User: The target is an ABM domain-containing protein from Cutaneotrichosporon: MSFYVIASMRAVSAQAADELAVLFTACREHAEKHEPGTLQYQPVRDMQDPLKFKVFEQYAGPEAVAAHTKTDVYRALGRAGKTLFEGGSKGITIERFQAVDAKGKL

The starting binder is a nanobody: QVQLQESGGGLVQAGGSLRLSCAASGYTFGILTMGWYRQAPGKEREFVAAIAADGSTLYADSVKGRFTISRDNAKNTVYLQMNSLKPEDTAVYYCAANVGINRAIDYWGQGTQVTVSS

Folding the sequences together gives this model.
């Protein structure tokens, strides 16, 4: 069953935000080319607070999430986030959703 | 627009094998990922297998070791070899393809029925 994730986090500084943007871009490019189960991976910045990020994600199923979290780019983002995110890894909010579709269509 | 056509479905006894094919036609430039999903009666559509343009694969746990996905990039065709079939594999199998950077456009075939009798 495919599902959606919204990850939310905030950079500690403008310099951290610039570093994170590079890492988020690397994750998106990796997902696009190499992760057949990662159907969407779109990092975004808040239009009023440039330190505030979200990542809109869609996965084909739980196996796809497991594969995504084992990638070198994901792990590099996680390591950097320990110092670049406000609150480190505990500053990240993860919300999970399924499509609103009573008939089972995507 | 991409058009997807599945073939190879049918009725098979448990323990048997089938090979599904899906050919993409029309505007096929930029297809990044092709894959298979299935939907049994009364159930939600579920992921089966996918393959990226670089050949990287992902399988649902329920089919790993029994199903093999492969891809011919020159023909924009994906294959699903299904071995050791079980009645639980009975479903309509749908081919899917993603194009573009955003992956916002999903293309689906009409589906092919696979029925596994005990």
């Amino acid at each position: 069953m495919s599902f959606y994730v919204i990850a939310s986090m905030r950079a500690v500084s403008a310099q951290a935000a610039d570093e994170l943007a590079v890492l988020f871009t690397a994750c998106r490019e990796h997902a696009e080319k190499h992760e057949p189960g990662t159907l969407q991976y779109q990092p975004v910045r808040d239009m009023q607070d440039p330190l505030k990020f979200k990542v809109f994600e869609q996965y084909a199923g739980p196996e796809a999430v497991a594969a995504h979290t084992k990638t070198d780019v994901y792990r590099a983002l996680g390591r950097a986030g320990k110092t670049l995110f406000e609150g480190g890894s505990k500053g990240i909010t993860i919300e999970r959703f399924q499509a609103v579709d009573a008939k089972g269509k995507l | 627009q991409v058009q997807l056509q599945e073939s190879g479905g049918g009725l098979v006894q448990a323990g048997g094998s089938l090979r599904l094919s899906c050919a993409a036609s029309g505007y096929t430039f930029g297809i990044l990922t092709m894959g298979w999903y299935r939907q049994a009666p009364g159930k939600e559509r579920e992921f089966v297998a996918a393959i990226a343009a670089d050949g990287s694969t992902l399988y649902a746990d329920s089919v790993k070791g029994r199903f093999t996905i492969s891809r011919d990039n020159a023909k924009n065709t994906v294959y699903l070899q299904m071995n050791s079939l079980k009645p639980e594999d009975t479903a309509v199998y749908y081919c899917a393809a993603n194009v573009g950077i955003n992956r916002a456009i999903d293309y689906w075939g009409q589906g092919t029925q696979v029925t596994v009798s005990s």

How does it sit on the target?

Expert: It has no dependable placement, so no starting contacts can be assigned. All structures and outcomes here are computed predictions, untested by experiment. Residues are numbered sequentially along each chain, not by an antibody scheme. Each variant is built on and compared with the incumbent, the best design so far.

User: What do the swaps S56K, T57Y and L58I do in the binder's CDR2 loop?

Expert: The calculation is about neutral, and the starting design remains the incumbent. Adding a positive charge and an aromatic ring beside a reshaped hydrophobic side chain leaves the placement uncertain.

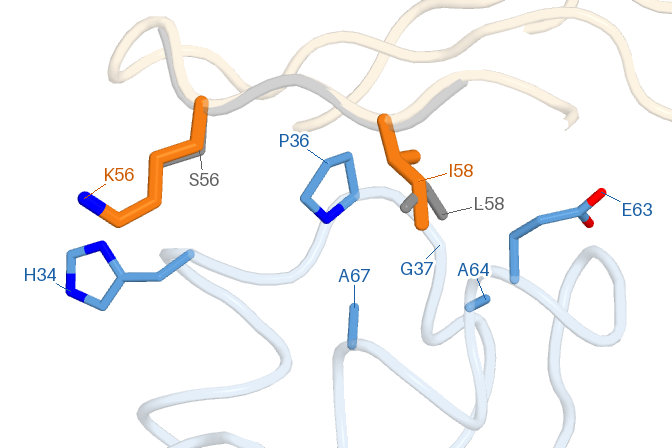
Binder swaps L58I and S56K with target H34, P36 and E63, showing old side chains in gray, new ones in orange and target residues in blue. Dashes in these pictures mark polar contacts in a single prediction; the description keeps to bonds found in a majority of the models.

User: What about A50S, L58I and G100Q?

Expert: This variant is disfavored by the calculation. It adds a hydroxyl in CDR2 and replaces a flexible CDR3 glycine, but there are no reliable contacts to explain the decline.

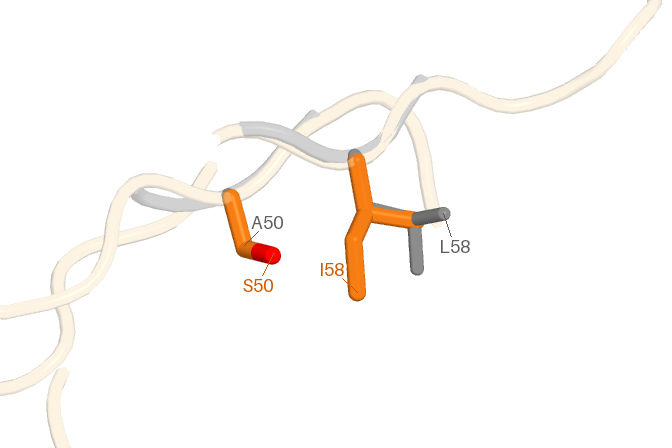
Binder swaps L58I and A50S, with the old binder overlaid on the new pose and no target residue near enough to draw.

User: And L32V, L58I and N102R?

Expert: These are disfavored too. A shorter hydrophobic side chain in CDR1 and a new charge in CDR3 produce no settled pose. L58I has appeared only alongside other swaps, so its own effect is unknown.

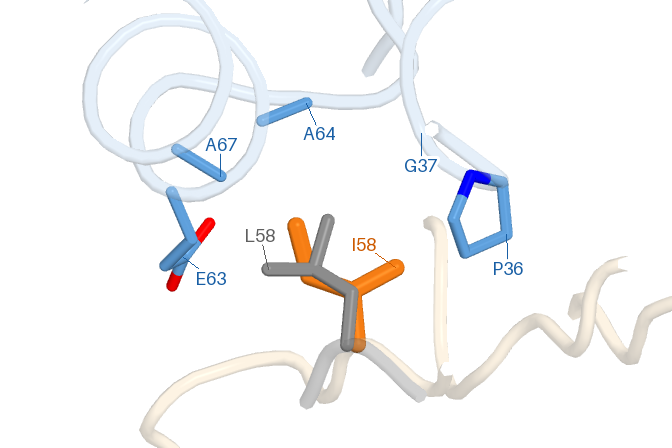
Binder swap L58I with target P36, G37, E63, A64 and A67.

User: How do I51L, T57F and L58R fare?

Expert: The calculation disfavors them. CDR2 gains an aromatic ring and a long cationic side chain, yet where it meets the target stays unresolved.

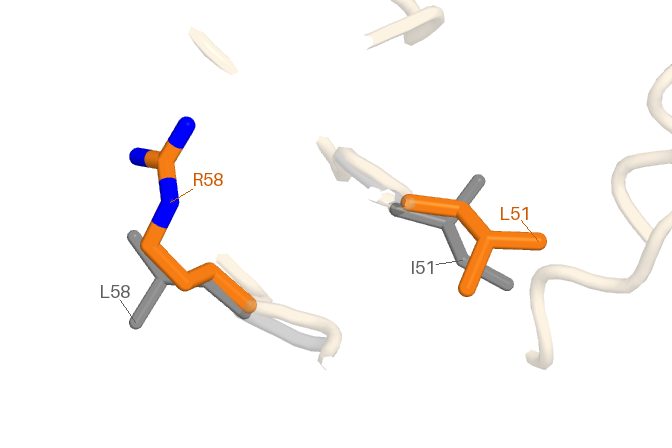
Binder swaps L58R and I51L, with the old binder overlaid on the new pose and no target residue within drawing range.

User: Suppose the swaps are I51V, S56G and Y59K.

Expert: That combination is disfavored. It trims two side chains and trades a ring for a charge, though without a trustworthy pose the cause remains open.

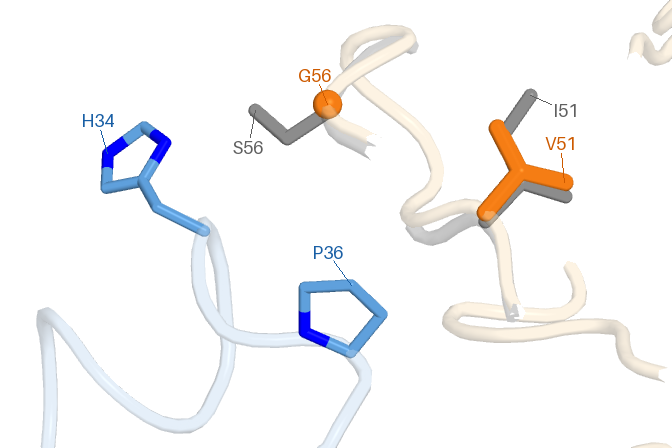
Binder swaps S56G and I51V with target H34 and P36.

User: What happens with A50F, D54W and L58V?

Expert: The variant is disfavored by the calculation. Large aromatics can bury considerable surface when a matching patch is available, but these establish no convincing interface.

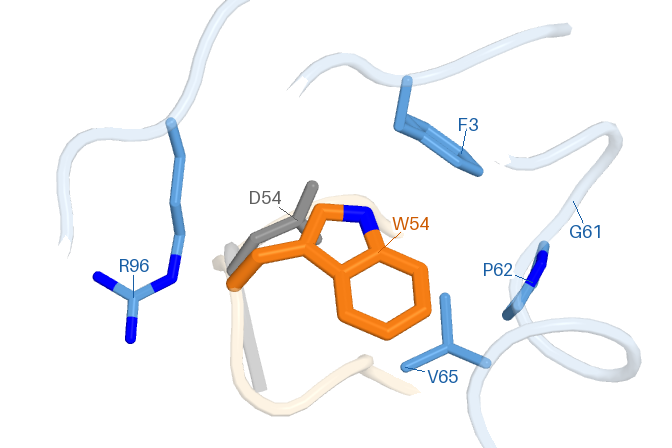
Binder swap D54W with target F3, P62, V65 and R96, the old binder overlaid on the new pose.

User: And I51W, A52R and R103L?

Expert: They are disfavored, leaving the starting design as the incumbent. CDR2 grows bulkier and takes on a positive charge while CDR3 loses one, and the placement is still too uncertain to interpret.

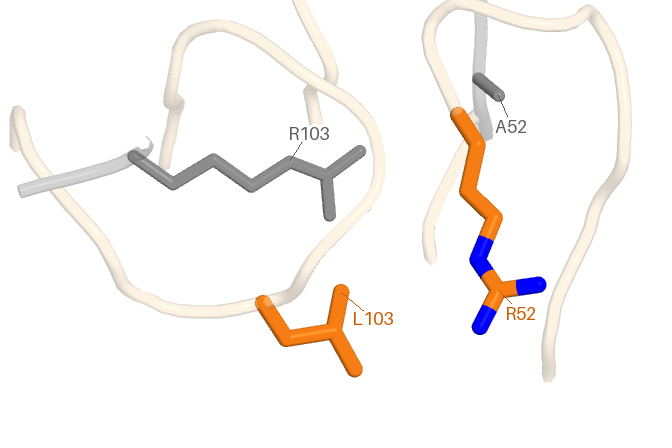
Binder swaps R103L and A52R, with the old binder overlaid on the new pose and no target residue close enough to show.

User: What do L32R, N98L and D106E give?

Expert: This variant is favored by the calculation and becomes the incumbent. A defined pose now appears. Binder R32 lies against target E32 and hydrogen-bonds to the backbone of target A31, E32 and T38, a role suited to arginine's reach and multiple donors. Binder L98 makes a hydrophobic contact with target L39, while binder E106 only grazes target L39 and Q58. R32 and L98 look like the main contributors, but the swaps are not separated.

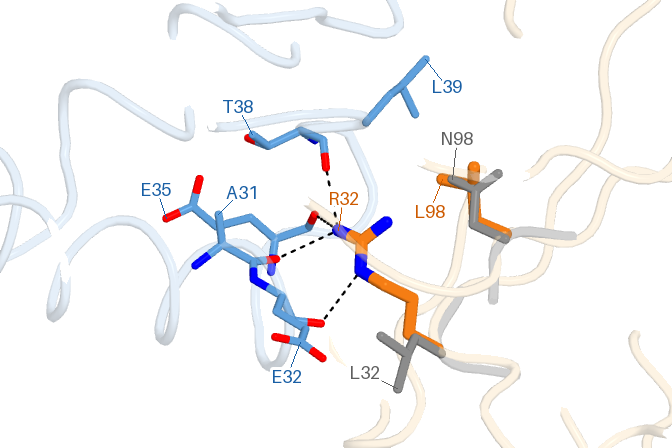
Binder swaps L32R and N98L with target A31, E32, T38 and L39.

User: On that background, what about A52N and I101L?

Expert: The pair is strongly disfavored. In the incumbent, binder A52 rests against target H34 and P36, and binder I101 against target R28, A31, E32, Q40 and Y41. The variant loses its defined pose. Asparagine may crowd a close fit, or leucine's different branching may suit that surface less well.

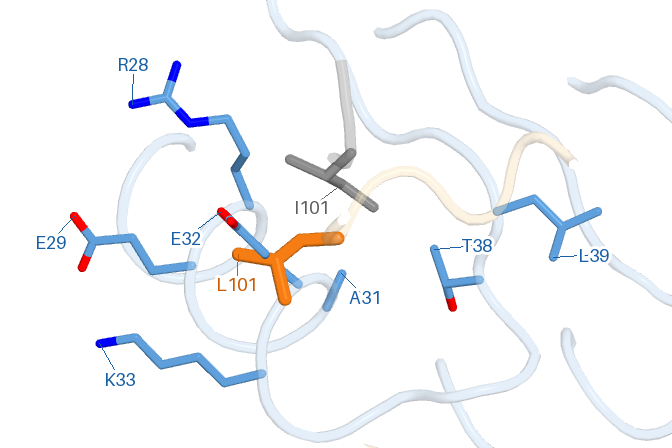
Binder swap I101L, overlaid on the earlier pose, with target R28, A31 and E32.

User: How about R32V, D54R and L58Y?

Expert: The calculation strongly disfavors them, and the placement becomes unreliable. Valine cannot reproduce the side-chain hydrogen bonds of binder R32. In the incumbent, binder D54 also hydrogen-bonds to target H34, and binder L58 leans on target E63 and A64. Charge reversal at 54 or extra bulk at 58 could disturb those contacts.

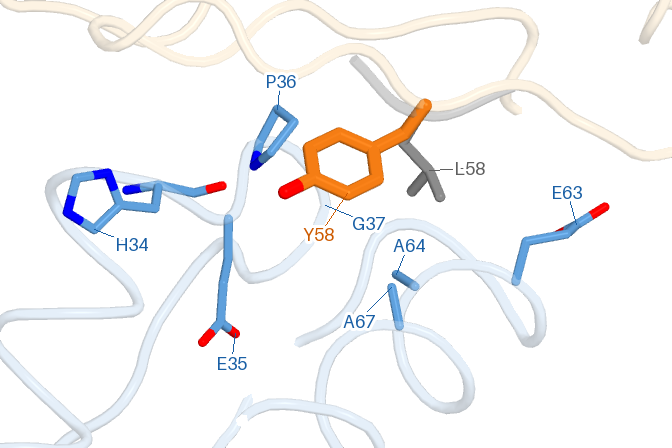
Binder swap L58Y, overlaid on the earlier pose, with target P36, E63, A64 and A67.

User: What comes of T33S with R103W?

Expert: This pair is strongly favored, and both swaps pass into the new incumbent. Binder R103 has no persistent partner, whereas W103 settles against target Q40, Q42 and F56. Its broad indole ring plausibly suits this strand surface of amides and an aromatic ring. Binder S33 keeps threonine's contact with target P36.

Elsewhere, the backbone of binder A104 gains a hydrogen bond to target Q40. Target M1 gains a contact with binder E44 and a backbone hydrogen bond with binder R45, while binder I101 leaves target R28, A31 and Q40. Tryptophan is the likelier driver, though S33 may contribute.

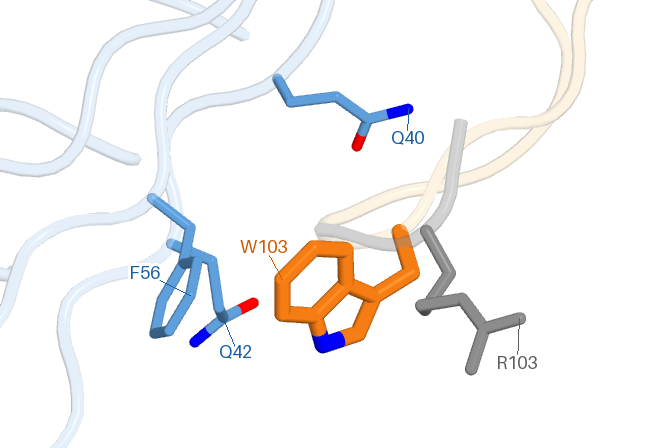
Binder swap R103W with target Q40, Q42 and F56.

User: And A50Q, D54Q and Y59L?

Expert: They are strongly disfavored, with no dependable pose remaining. Binder A50 sits against target P36, where glutamine may be too large, and replacing D54 may disrupt its hydrogen bond to target H34. Binder Y59 only brushes target E63, although it could support the nanobody's own structure.

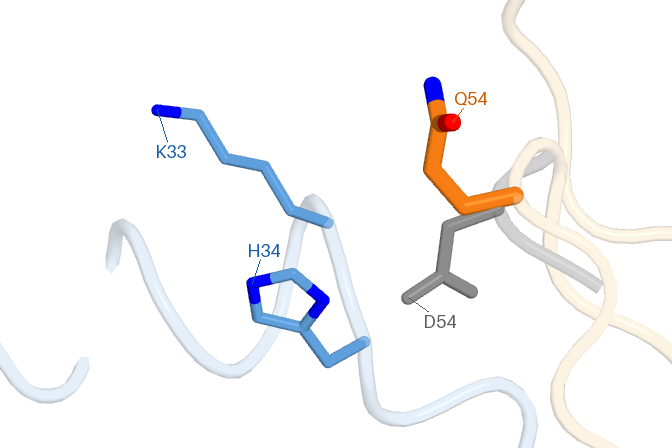
Binder swap D54Q, overlaid on the earlier pose, with target K33 and H34.

User: What about S56K, L98M and E106R?

Expert: The variant is strongly disfavored by the calculation. Local contacts explain little: binder K56 still meets target H34, M98 still meets target L39, and R106 remains peripheral. Elsewhere, binder A104 loses its hydrogen bond to target Q40 and binder E44 leaves target M1, while binder A52 and I101 gain contacts. The added positive charge or a subtle shift in fit might be responsible.

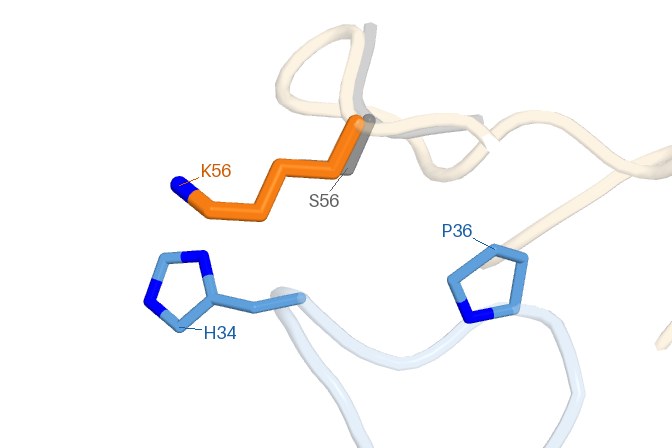
Binder swap S56K with target H34 and P36.

User: How do D54N and E106D compare with the incumbent?

Expert: They are strongly disfavored. Binder N54 keeps the hydrogen bond to target H34 and adds one to the backbone of target K33. The shorter D106 loses its light contact with target L39 and Q58, and binder W103 slips off target Q42. These modest changes hardly explain so large a decline, though the charge at 54 or the reach at 106 may matter.

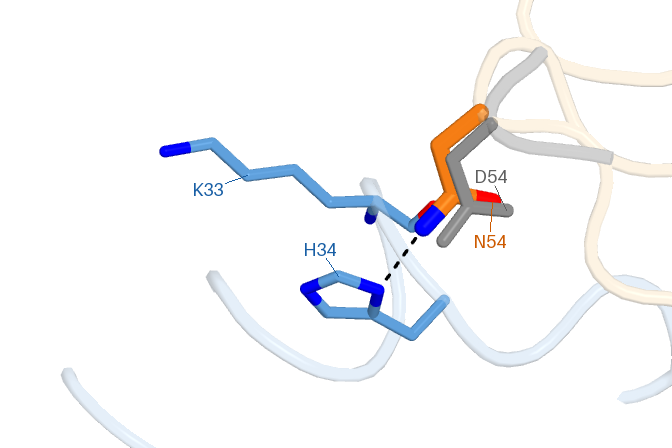
Binder swap D54N with target K33 and H34.

User: What do R32V, I51V and L98V do?

Expert: The calculation strongly disfavors them, and the pose is no longer defined. In the incumbent, binder R32 hydrogen-bonds to the backbone of target T38 and L39, binder L98 rests on L39, and binder I51 skims target P36. Valine shortens each side chain, probably costing both hydrogen bonding and hydrophobic contact.

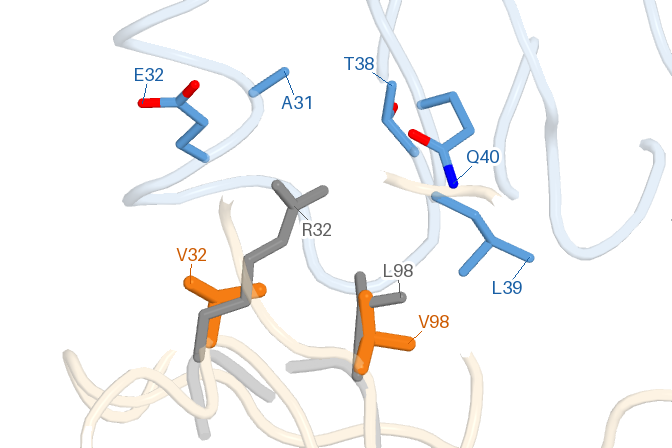
Binder swaps R32V and L98V, overlaid on the earlier pose, with target E32, T38 and L39.

User: And I101L, W103F and A104G?

Expert: This set is strongly disfavored and leaves the placement uncertain. Phenylalanine may cover target Q40, Q42 and F56 less fully than tryptophan. Glycine could still form the backbone hydrogen bond from binder 104 to target Q40, but may loosen the loop. Binder I101 has only a glancing contact with target E32 to lose.

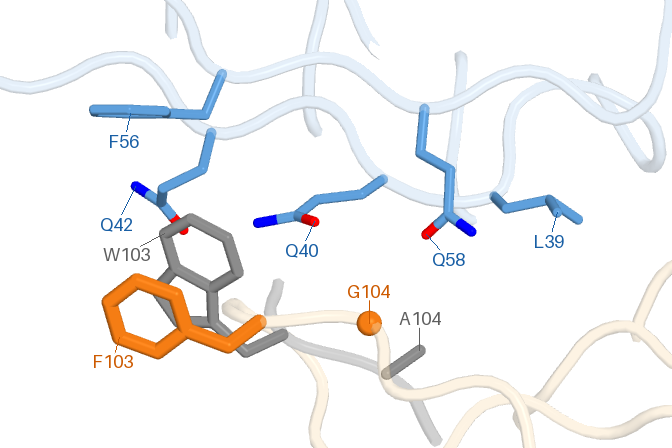
Binder swaps W103F and A104G with target Q40, Q42 and F56.

User: Where do D54G, L58G and I101V lead?

Expert: They are strongly disfavored by the calculation, and no settled pose survives. Glycine removes both the binder D54 side chain that hydrogen-bonds to target H34 and the L58 side chain that lies against target E63 and A64. Those losses, with a floppier CDR2, probably matter more than trimming binder I101 at the edge of target E32.

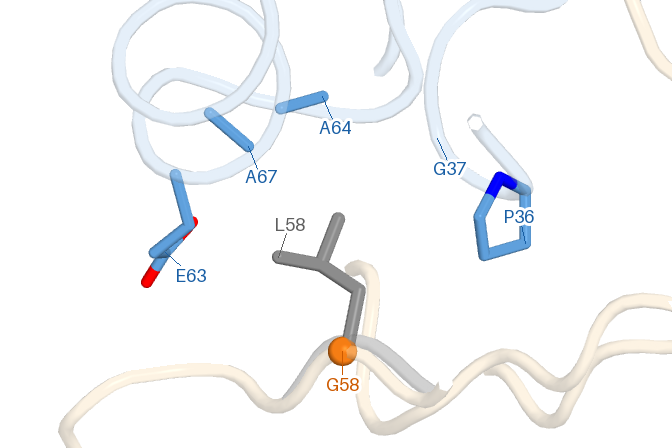
Binder swap L58G, overlaid on the earlier pose, with target P36, E63, A64 and A67.

User: What happens with F29D, I101H and N102G?

Expert: The variant is favored by the calculation and becomes the incumbent. Binder position 29 has no lasting target contact before or after, and H101 grazes target E32 as isoleucine does. Binder G102 gives up asparagine's hydrogen bond to target R28 but keeps the backbone one to target E32. Binder E44 also leaves target M1. The contacts therefore do not explain the gain. Glycine might ease the turn beside W103, or aspartate might suit position 29 better.

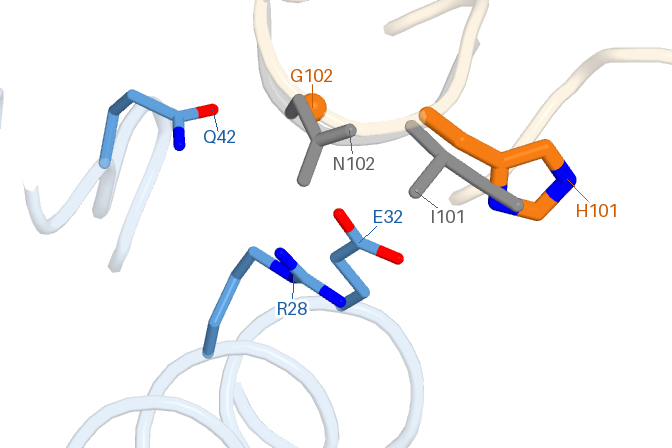
Binder swaps N102G and I101H with target R28, E32 and Q42.

User: How about R32Y and W103S?

Expert: The calculation strongly disfavors the pair, and the placement becomes uncertain. In the incumbent, binder R32 lies against target E32 and binder W103 covers target Q40, Q42 and F56. Tyrosine lacks arginine's charge and flexibility, and serine is probably too small to span that strand surface. Either swap could be responsible.

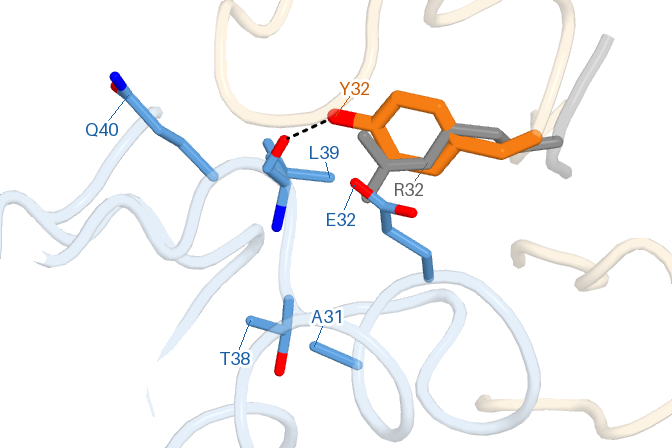
Binder swap R32Y with target A31, E32, T38, L39 and Q40.

User: Which design is best overall?

Expert: It is the incumbent carrying F29D, L32R, T33S, N98L, I101H, N102G, R103W and D106E. It is strongly favored over the start, and its interface is confidently predicted.

Its sequence is: QVQLQESGGGLVQAGGSLRLSCAASGYTDGIRSMGWYRQAPGKEREFVAAIAADGSTLYADSVKGRFTISRDNAKNTVYLQMNSLKPEDTAVYYCAALVGHGWAIEYWGQGTQVTVSS

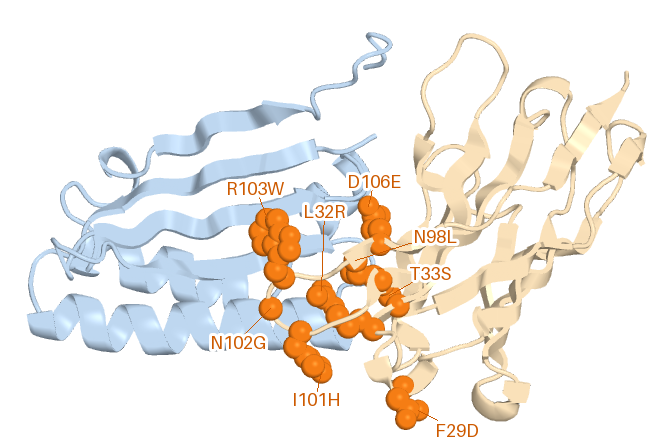
The whole final complex, with the target in pale blue, the binder in pale orange and side chains that differ from the start as orange spheres.

User: What does this target want from a binder?

Expert: The predictions favor a broad aromatic, tryptophan, at binder 103 over target Q40, Q42 and F56, a long cationic arginine at 32 against target E32, and a hydrophobic leucine at 98 on target L39. They also favor small side chains at binder 33, 50 and 52 around target P36, aspartate at 54 beside target H34, and leucine at 58 against target E63 and A64.

Backbone hydrogen bonds from binder G102, A104 and D61 reach target E32, Q40 and E63, respectively. The binder's framework residues Y37, R45, F47 and W108 complete the modelled interface around target M1 and A60.

The predictions argue against shrinking binder 32, 58, 98 or 103, enlarging 50 or 52, and giving up the negative charge at 54. Because the swaps always come in groups, each of these preferences remains an inference.